# Designing an antibody Fv against DMC1

The target is meiotic recombination protein DMC1 from Pucciniales, possibly a single domain of it: MSADSETRFFTDVDALQDLGISAQDIKKLKEGGFATVKAVLTASRRQLANIKGISETKVEKIKDSASKLSGPSFKTG

The starting Fv: VH: EVQLVESGGGLVQPGGSLRLSCAASGFTLSNYRMHWVRQAPGKGLEWVAVVIPKIGIINYADSVKGRFTISADTSKNTAYLQMNSLRAEDTAVYYCSRDDFPSPGPSYYWGQGTLVTVSS VL: DIQMTQSPSSLSASVGDRVTITCRASQDIFEYLAWYQQKPGKAPKLLIYSADKLQSGVPSRFSGSRSGTDFTLTISSLQPEDFATYYCQQTGYSGGVGTFGQGTKVEIK

Predicted complex (target, then binder):
Amino acid sequence: MSADSETRFFTDVDALQDLGISAQDIKKLKEGGFATVKAVLTASRRQLANIKGISETKVEKIKDSASKLSGPSFKTG
Amino acid sequence: EVQLVESGGGLVQPGGSLRLSCAASGFTLSNYRMHWVRQAPGKGLEWVAVVIPKIGIINYADSVKGRFTISADTSKNTAYLQMNSLRAEDTAVYYCSRDDFPSPGPSYYWGQGTLVTVSS
Amino acid sequence: DIQMTQSPSSLSASVGDRVTITCRASQDIFEYLAWYQQKPGKAPKLLIYSADKLQSGVPSRFSGSRSGTDFTLTISSLQPEDFATYYCQQTGYSGGVGTFGQGTKVEIK
Repeated sequence: MSADSETRFFTDVDALQDLGISAQDIKKLKEGGFATVKAVLTASRRQLANIKGISETKVEKIKDSASKLSGPSFKTG
Repeated sequence: EVQLVESGGGLVQPGGSLRLSCAASGFTLSNYRMHWVRQAPGKGLEWVAVVIPKIGIINYADSVKGRFTISADTSKNTAYLQMNSLRAEDTAVYYCSRDDFPSPGPSYYWGQGTLVTVSS
Repeated sequence: DIQMTQSPSSLSASVGDRVTITCRASQDIFEYLAWYQQKPGKAPKLLIYSADKLQSGVPSRFSGSRSGTDFTLTISSLQPEDFATYYCQQTGYSGGVGTFGQGTKVEIK
């Protein structure tokens, strides 16, 4: 098993589908240049809302979902 | 290395209950999507349920919603499928599976399956 | 729910034949489709993910393609070990839900 399996699993913006973001909205995010969960988290609400077909209500759900995937992890050896 | 072993299948009467286990080894179960997929004798594959323990996501197929409960025990690295109010049409081999893809749904690792027979 | 219509239900072919199996999704699922092979008494084996990506360890005679909501699995030169049942699965459903096609049985002619 790859050492990166867990990280890769939640890195791609596709992973937001687990939290109810539709495949259609995932495609819109990718076309808008937001291909990773981190890119979604670091984007401003304005940047995401500028994506055609992504309303402010959807932006809130998308950012909330990205936050849930990026939840805290322990970094102890 | 990665292994999934289902257990708990057997013969049960309609209306009865059964709990299936999927013991995982070679990875930390809580970090992955864990699925149950079933296959009735001579029939195709049917997705049943998913649990993603890390983020608390659970979903079910409409055919089992309200009767089946998927769960995970991270201390035992085991997923479960509690099946209540069983019907003849629930007769199937039940597989557990895991994926490690960015996209949800595709499963690379599968168990051997456990047979559930619901019959009078 | 997204319906996956797989065709044909069965086919007969000889070793060396080119085999084509199709799935149609009831709505746009983009590239979120996987193909599996299953032999009797065995668990399914992942062949193709993301419509056209070959899984590691799968022979290159297997390939996948997409045109809109139509997806195709092709076996370029059928081998004796390829007689099996094949399933497509849509994998881009929200909440981790995925629907399978009904399967295609590939039999010896």

The site includes helical target residues D14, Q17, D18, L19, A23, Q24, K27 and L69, with D12 and G20 in loops. It mixes charged groups with small nonpolar surfaces.

All structures and binding effects described here come from prediction, not measurement. Binder residues are labelled VH or VL and numbered sequentially along each chain; other residues belong to the target. Each design is built on and compared with the template, the best design so far.

## Design 1

How does VH D100E + VH S103N + VL T91Y + VL G95L fare?

Prediction: It is a better predicted binder and becomes the template. VH S103 only grazed D14, whereas asparagine's amide hydrogen-bonds to D14 and the D12 backbone. VL L95 keeps glycine's backbone hydrogen bond to Q17 and adds packing against L19 and G20. VL Y91 just reaches Q17, while VH E100 gives up the salt bridge to R8. The pose also shifts, so no single substitution can take the credit.

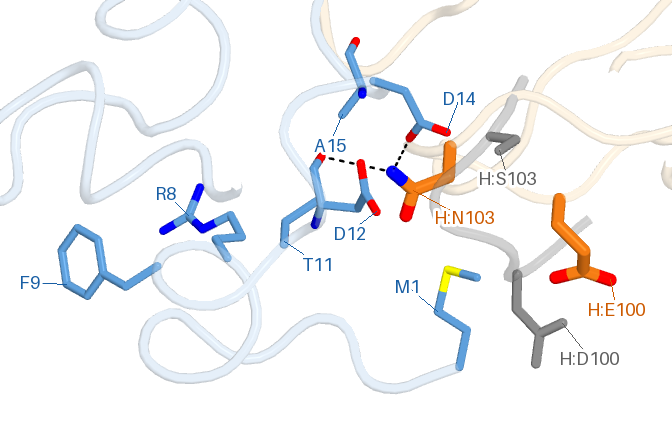
VH S103N and VH D100E near R8, D12 and D14, with old side chains gray, new ones orange and target residues blue. Here and below, any dashes link polar atoms that lie close in one sampled model; only those that persist from model to model count as bonds in the text.

## Design 2

What does VL F30E do?

Prediction: It scores far below the template, with no reliable binding pose. The phenylalanine, in CDR-L1, lay against A23, Q24 and K27. Glutamate might seem a partner for K27, but this patch probably favors a broad nonpolar face.

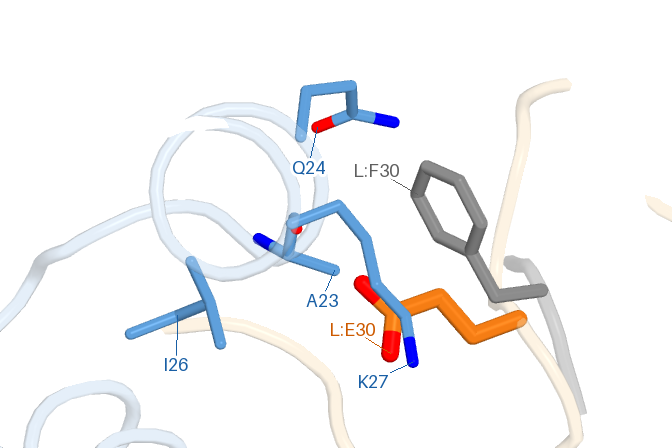
VL F30E laid onto the earlier pose, beside A23, Q24 and K27.

## Design 3

What follows from VH N103Y + VL D28T + VL G92Q + VL Y93T?

Prediction: The combination is computed to be strongly unfavorable, and no placement is convincing. The three original VL residues touched the target only lightly. Replacing VH N103, with its two hydrogen bonds, is a plausible cause, though not an isolated one.

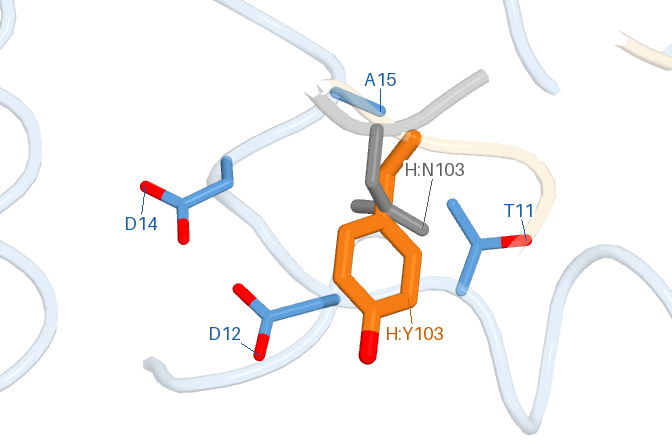
VH N103Y near T11, D12, D14 and A15.

## Design 4

How does VL Y93S compare?

Prediction: It scores about level with the template, which stays. Tyrosine and serine both just brush Q17, suggesting that the ring at this CDR-L3 position contributes little.

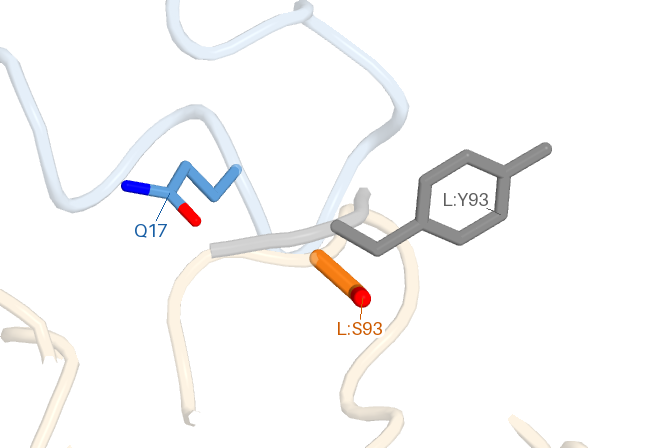
VL Y93S beside Q17.

## Design 5

What is the effect of VH F101Y?

Prediction: It underperforms in silico. Either ring rests on L69 from CDR-H3, and VH I55 now reaches L69 too. The contacts do not explain the decline, although a hydroxyl may be poorly suited beside leucine.

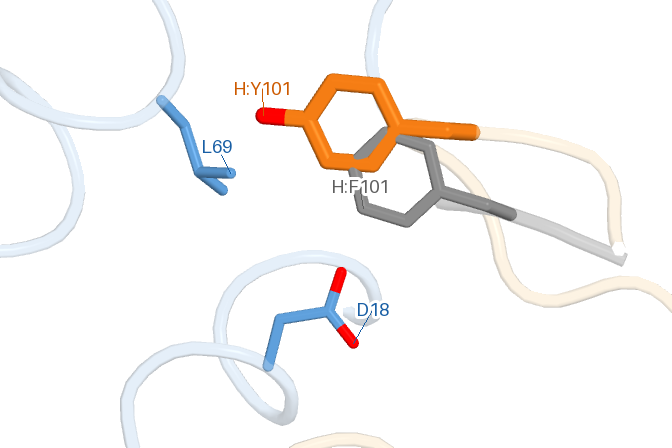
VH F101Y near D18 and L69.

## Design 6

What happens with VL G98T?

Prediction: It outperforms the template in silico and replaces it. Neither residue makes lasting contact with the target, so the reason is unclear. Threonine may steady CDR-L3 by restricting its backbone.

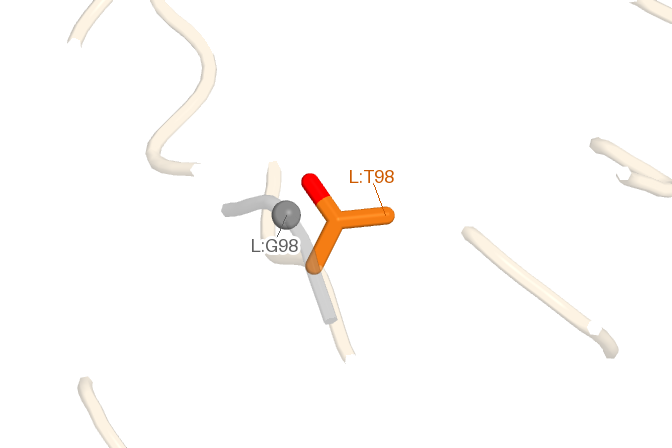
VL G98T, with no target residue close enough to draw.

## Design 7

How does VH I57L + VH P104T + VL Y32T + VL Y93T fare?

Prediction: It is a much poorer predicted binder. VL Y32 hydrogen-bonded to D14 and packed against D14 and A23; the shorter threonine does neither. VH P104 sat against D14 and Q17, whereas threonine merely skims D14 and A15. The other two positions remain marginal. The pose shifts, gaining contacts near the target's N-terminus but losing the VH N103 bond to D14 and the VL E31 salt bridge to K27. Weakened contact around D14 probably contributes.

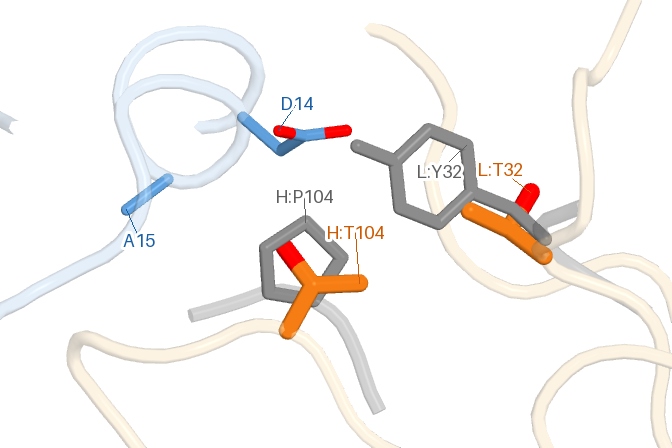
VL Y32T and VH P104T near D14 and A15, with the old binder laid onto the new pose.

## Design 8

What does VL Y93S + VL S94T do?

Prediction: The pair scores above the template and is carried forward. VL S93 still only brushes Q17, but VL T94 extends serine's packing on G20 to include I21. Since VL Y93S alone was neutral earlier, threonine's extra methyl group is the likelier source of the gain.

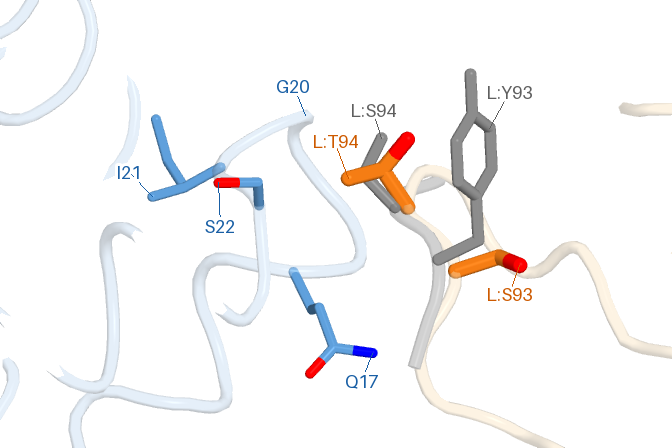
VL S94T and VL Y93S near Q17, G20, I21 and S22.

## Design 9

How does VL E31T compare?

Prediction: It is computed to be unfavorable. Neutral threonine cannot keep glutamate's salt bridge to K27. VL D28 pairs with K27 instead, but positive VL R66 comes close to that lysine, and VL F30 loses A23 and Q24. The substitute bridge apparently does not compensate.

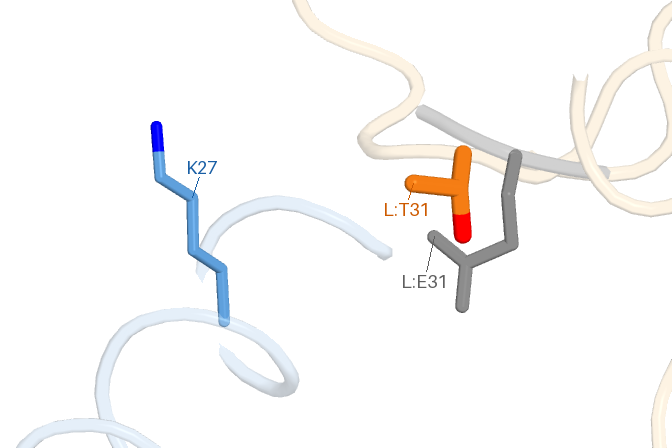
VL E31T beside K27.

## Design 10

What follows from VH I57H + VH P104V + VL F30N + VL L95N?

Prediction: It underperforms by a wide margin in silico. VH H57, VL N30 and VL N95 add hydrogen bonds to the backbone of D18, A23 and G20, respectively, and VH V104 keeps proline's partners. However, VL position 30 loses its packing on Q24, VL position 95 loses its packing on L19 and G20, and the VL E31 salt bridge disappears. The new polar bonds seem a poor trade.

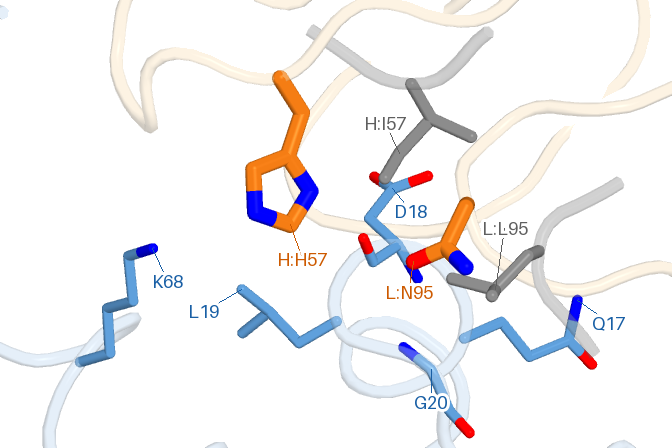
VL L95N and VH I57H near Q17, D18, L19 and G20.

## Design 11

What is the effect of VH P102L?

Prediction: It scores far below the template and finds no dependable pose. The proline nestled against A15 and L69. Leucine is also nonpolar, so the trouble may be its greater reach or the loss of proline's restraint on CDR-H3.

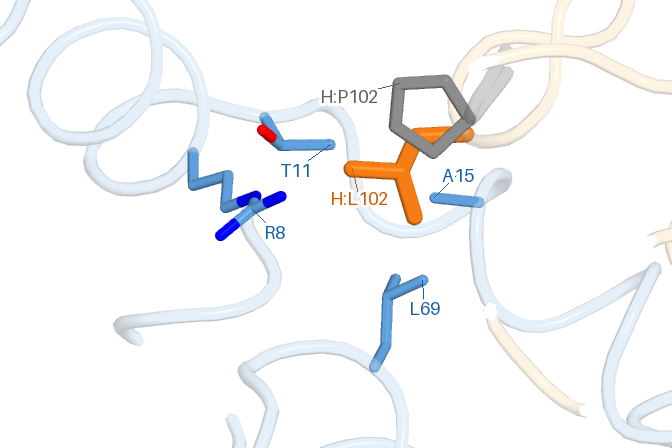
VH P102L laid onto the earlier pose, near A15 and L69.

## Design 12

What happens with VL L95G?

Prediction: This reversion is a poorer predicted binder. Glycine keeps the backbone bond to Q17 and adds one to D18, but the packing against L19 and G20 is gone. So are the VH N103 hydrogen bonds and the VL E31 salt bridge, suggesting that leucine helps seat the whole Fv.

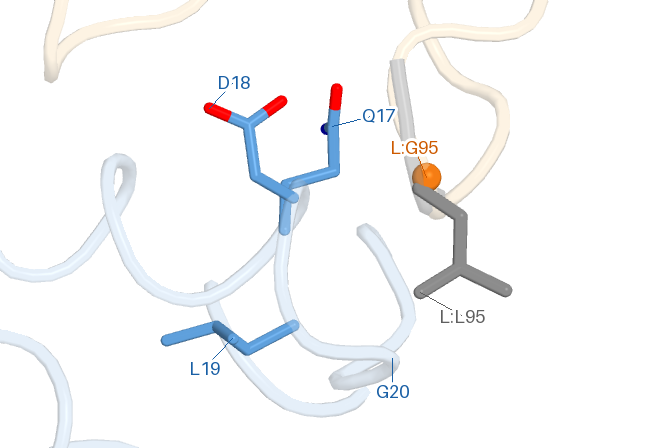
VL L95G near Q17, D18, L19 and G20.

## Design 13

How does VH F101W + VH P104Q + VL G92N + VL S93D fare?

Prediction: The set is computed to be highly unfavorable, leaving the pose uncertain. It removes the proline resting on D14 and Q17 and enlarges three residues that made only light contact. Crowding or altered loop shape could be responsible.

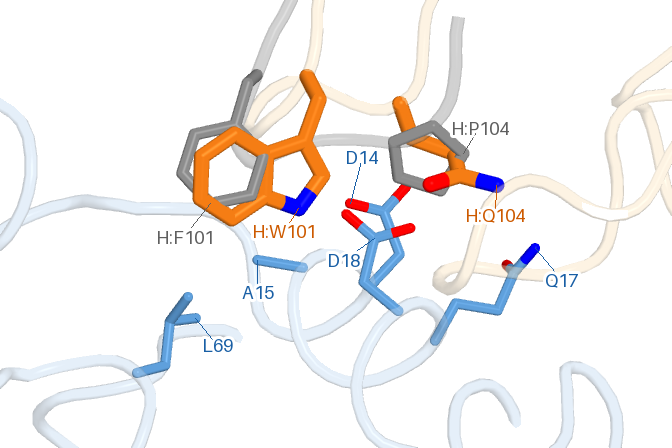
VH P104Q and VH F101W laid onto the earlier pose, near D14, Q17, D18 and L69.

## Design 14

What does VH I57Y + VL Y91A do?

Prediction: It is a far poorer predicted binder, without a trustworthy pose. VH I57 only grazed D18, and VL Y91 only grazed Q17, so their target contacts explain little. Adding one ring or removing the other may disturb the loops.

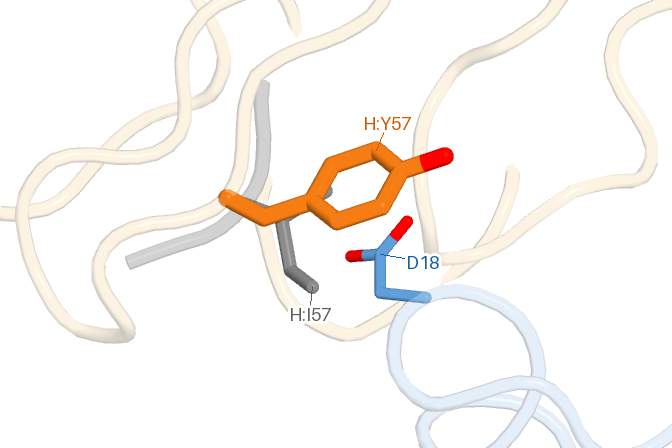
VH I57Y laid onto the earlier pose, beside D18.

## Design 15

How does VH I52Y + VH I57H compare?

Prediction: It falls far below the template in silico. Both CDR-H2 positions keep their contact with D18, yet VH N103 loses its bonds to D12 and D14. The larger rings may nudge the heavy chain out of register.

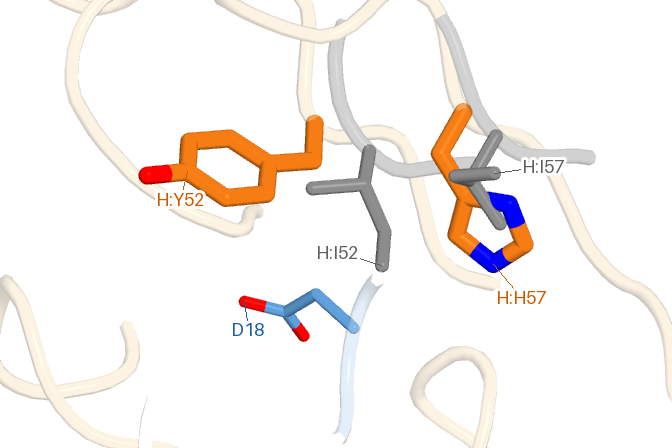
VH I52Y and VH I57H beside D18.

## Design 16

What is the effect of VL S93P?

Prediction: It is computed to be strongly unfavorable. The slight contact with Q17 persists, while VL Y32 gains a hydrogen bond to Q17 and loses its packing on A23. Because tyrosine and serine both fit here, proline's backbone constraint is the likely problem.

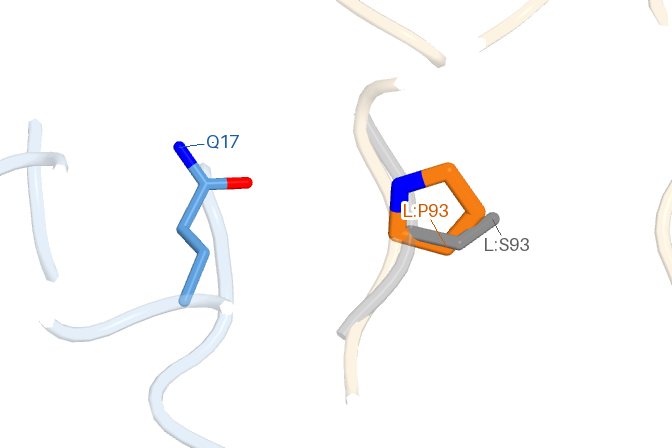
VL S93P beside Q17.

## Design 17

What follows from VH R33N + VH I57N?

Prediction: It scores far below the template, and no pose is credible. VH R33, in CDR-H1, formed a salt bridge with D18 that neutral asparagine cannot reproduce. This is the likelier cause, as VH I57 hardly touched D18, but the two substitutions are not separated.

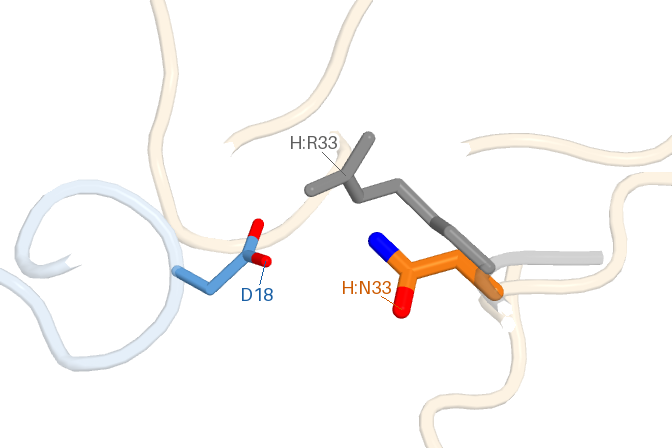
VH R33N laid onto the earlier pose, beside D18.

## The resulting Fv

Design 8 is the best overall, a far better predicted binder than the start, with a confidently modelled interface. It carries VH D100E + VH S103N + VL T91Y + VL Y93S + VL S94T + VL G95L + VL G98T.

Its sequence: VH: EVQLVESGGGLVQPGGSLRLSCAASGFTLSNYRMHWVRQAPGKGLEWVAVVIPKIGIINYADSVKGRFTISADTSKNTAYLQMNSLRAEDTAVYYCSRDEFPNPGPSYYWGQGTLVTVSS VL: DIQMTQSPSSLSASVGDRVTITCRASQDIFEYLAWYQQKPGKAPKLLIYSADKLQSGVPSRFSGSRSGTDFTLTISSLQPEDFATYYCQQYGSTLGVTTFGQGTKVEIK

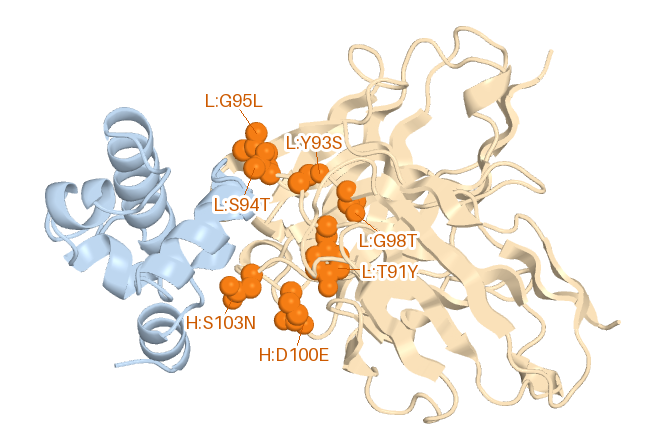
The final complex, with the target pale blue, the binder pale orange and side chains that differ from the start as orange spheres.

## What this target wants

The predictions favor nonpolar packing along the site: an aromatic ring at VL 30 over A23, Q24 and K27, leucine at VL 95 against L19 and G20, and compact proline at VH 102 against A15 and L69. Threonine is favored at VL 98 and probably at VL 94, where it reaches I21.

They also favor matched polar partners, clearly so for acidic VL E31 opposite K27. On evidence from combined substitutions, they favor keeping basic VH R33 and nonpolar VH I52 at D18, and surrounding D14 with the VH N103 amide, the VL Y32 phenol and the VH P104 ring.

They disfavor glutamate at VL 30, proline at VL 93, tyrosine at VH 101, and trading nonpolar packing for extra hydrogen bonds. Every design that changes VH I57 scores poorly, but always alongside other substitutions, so its own role remains unresolved.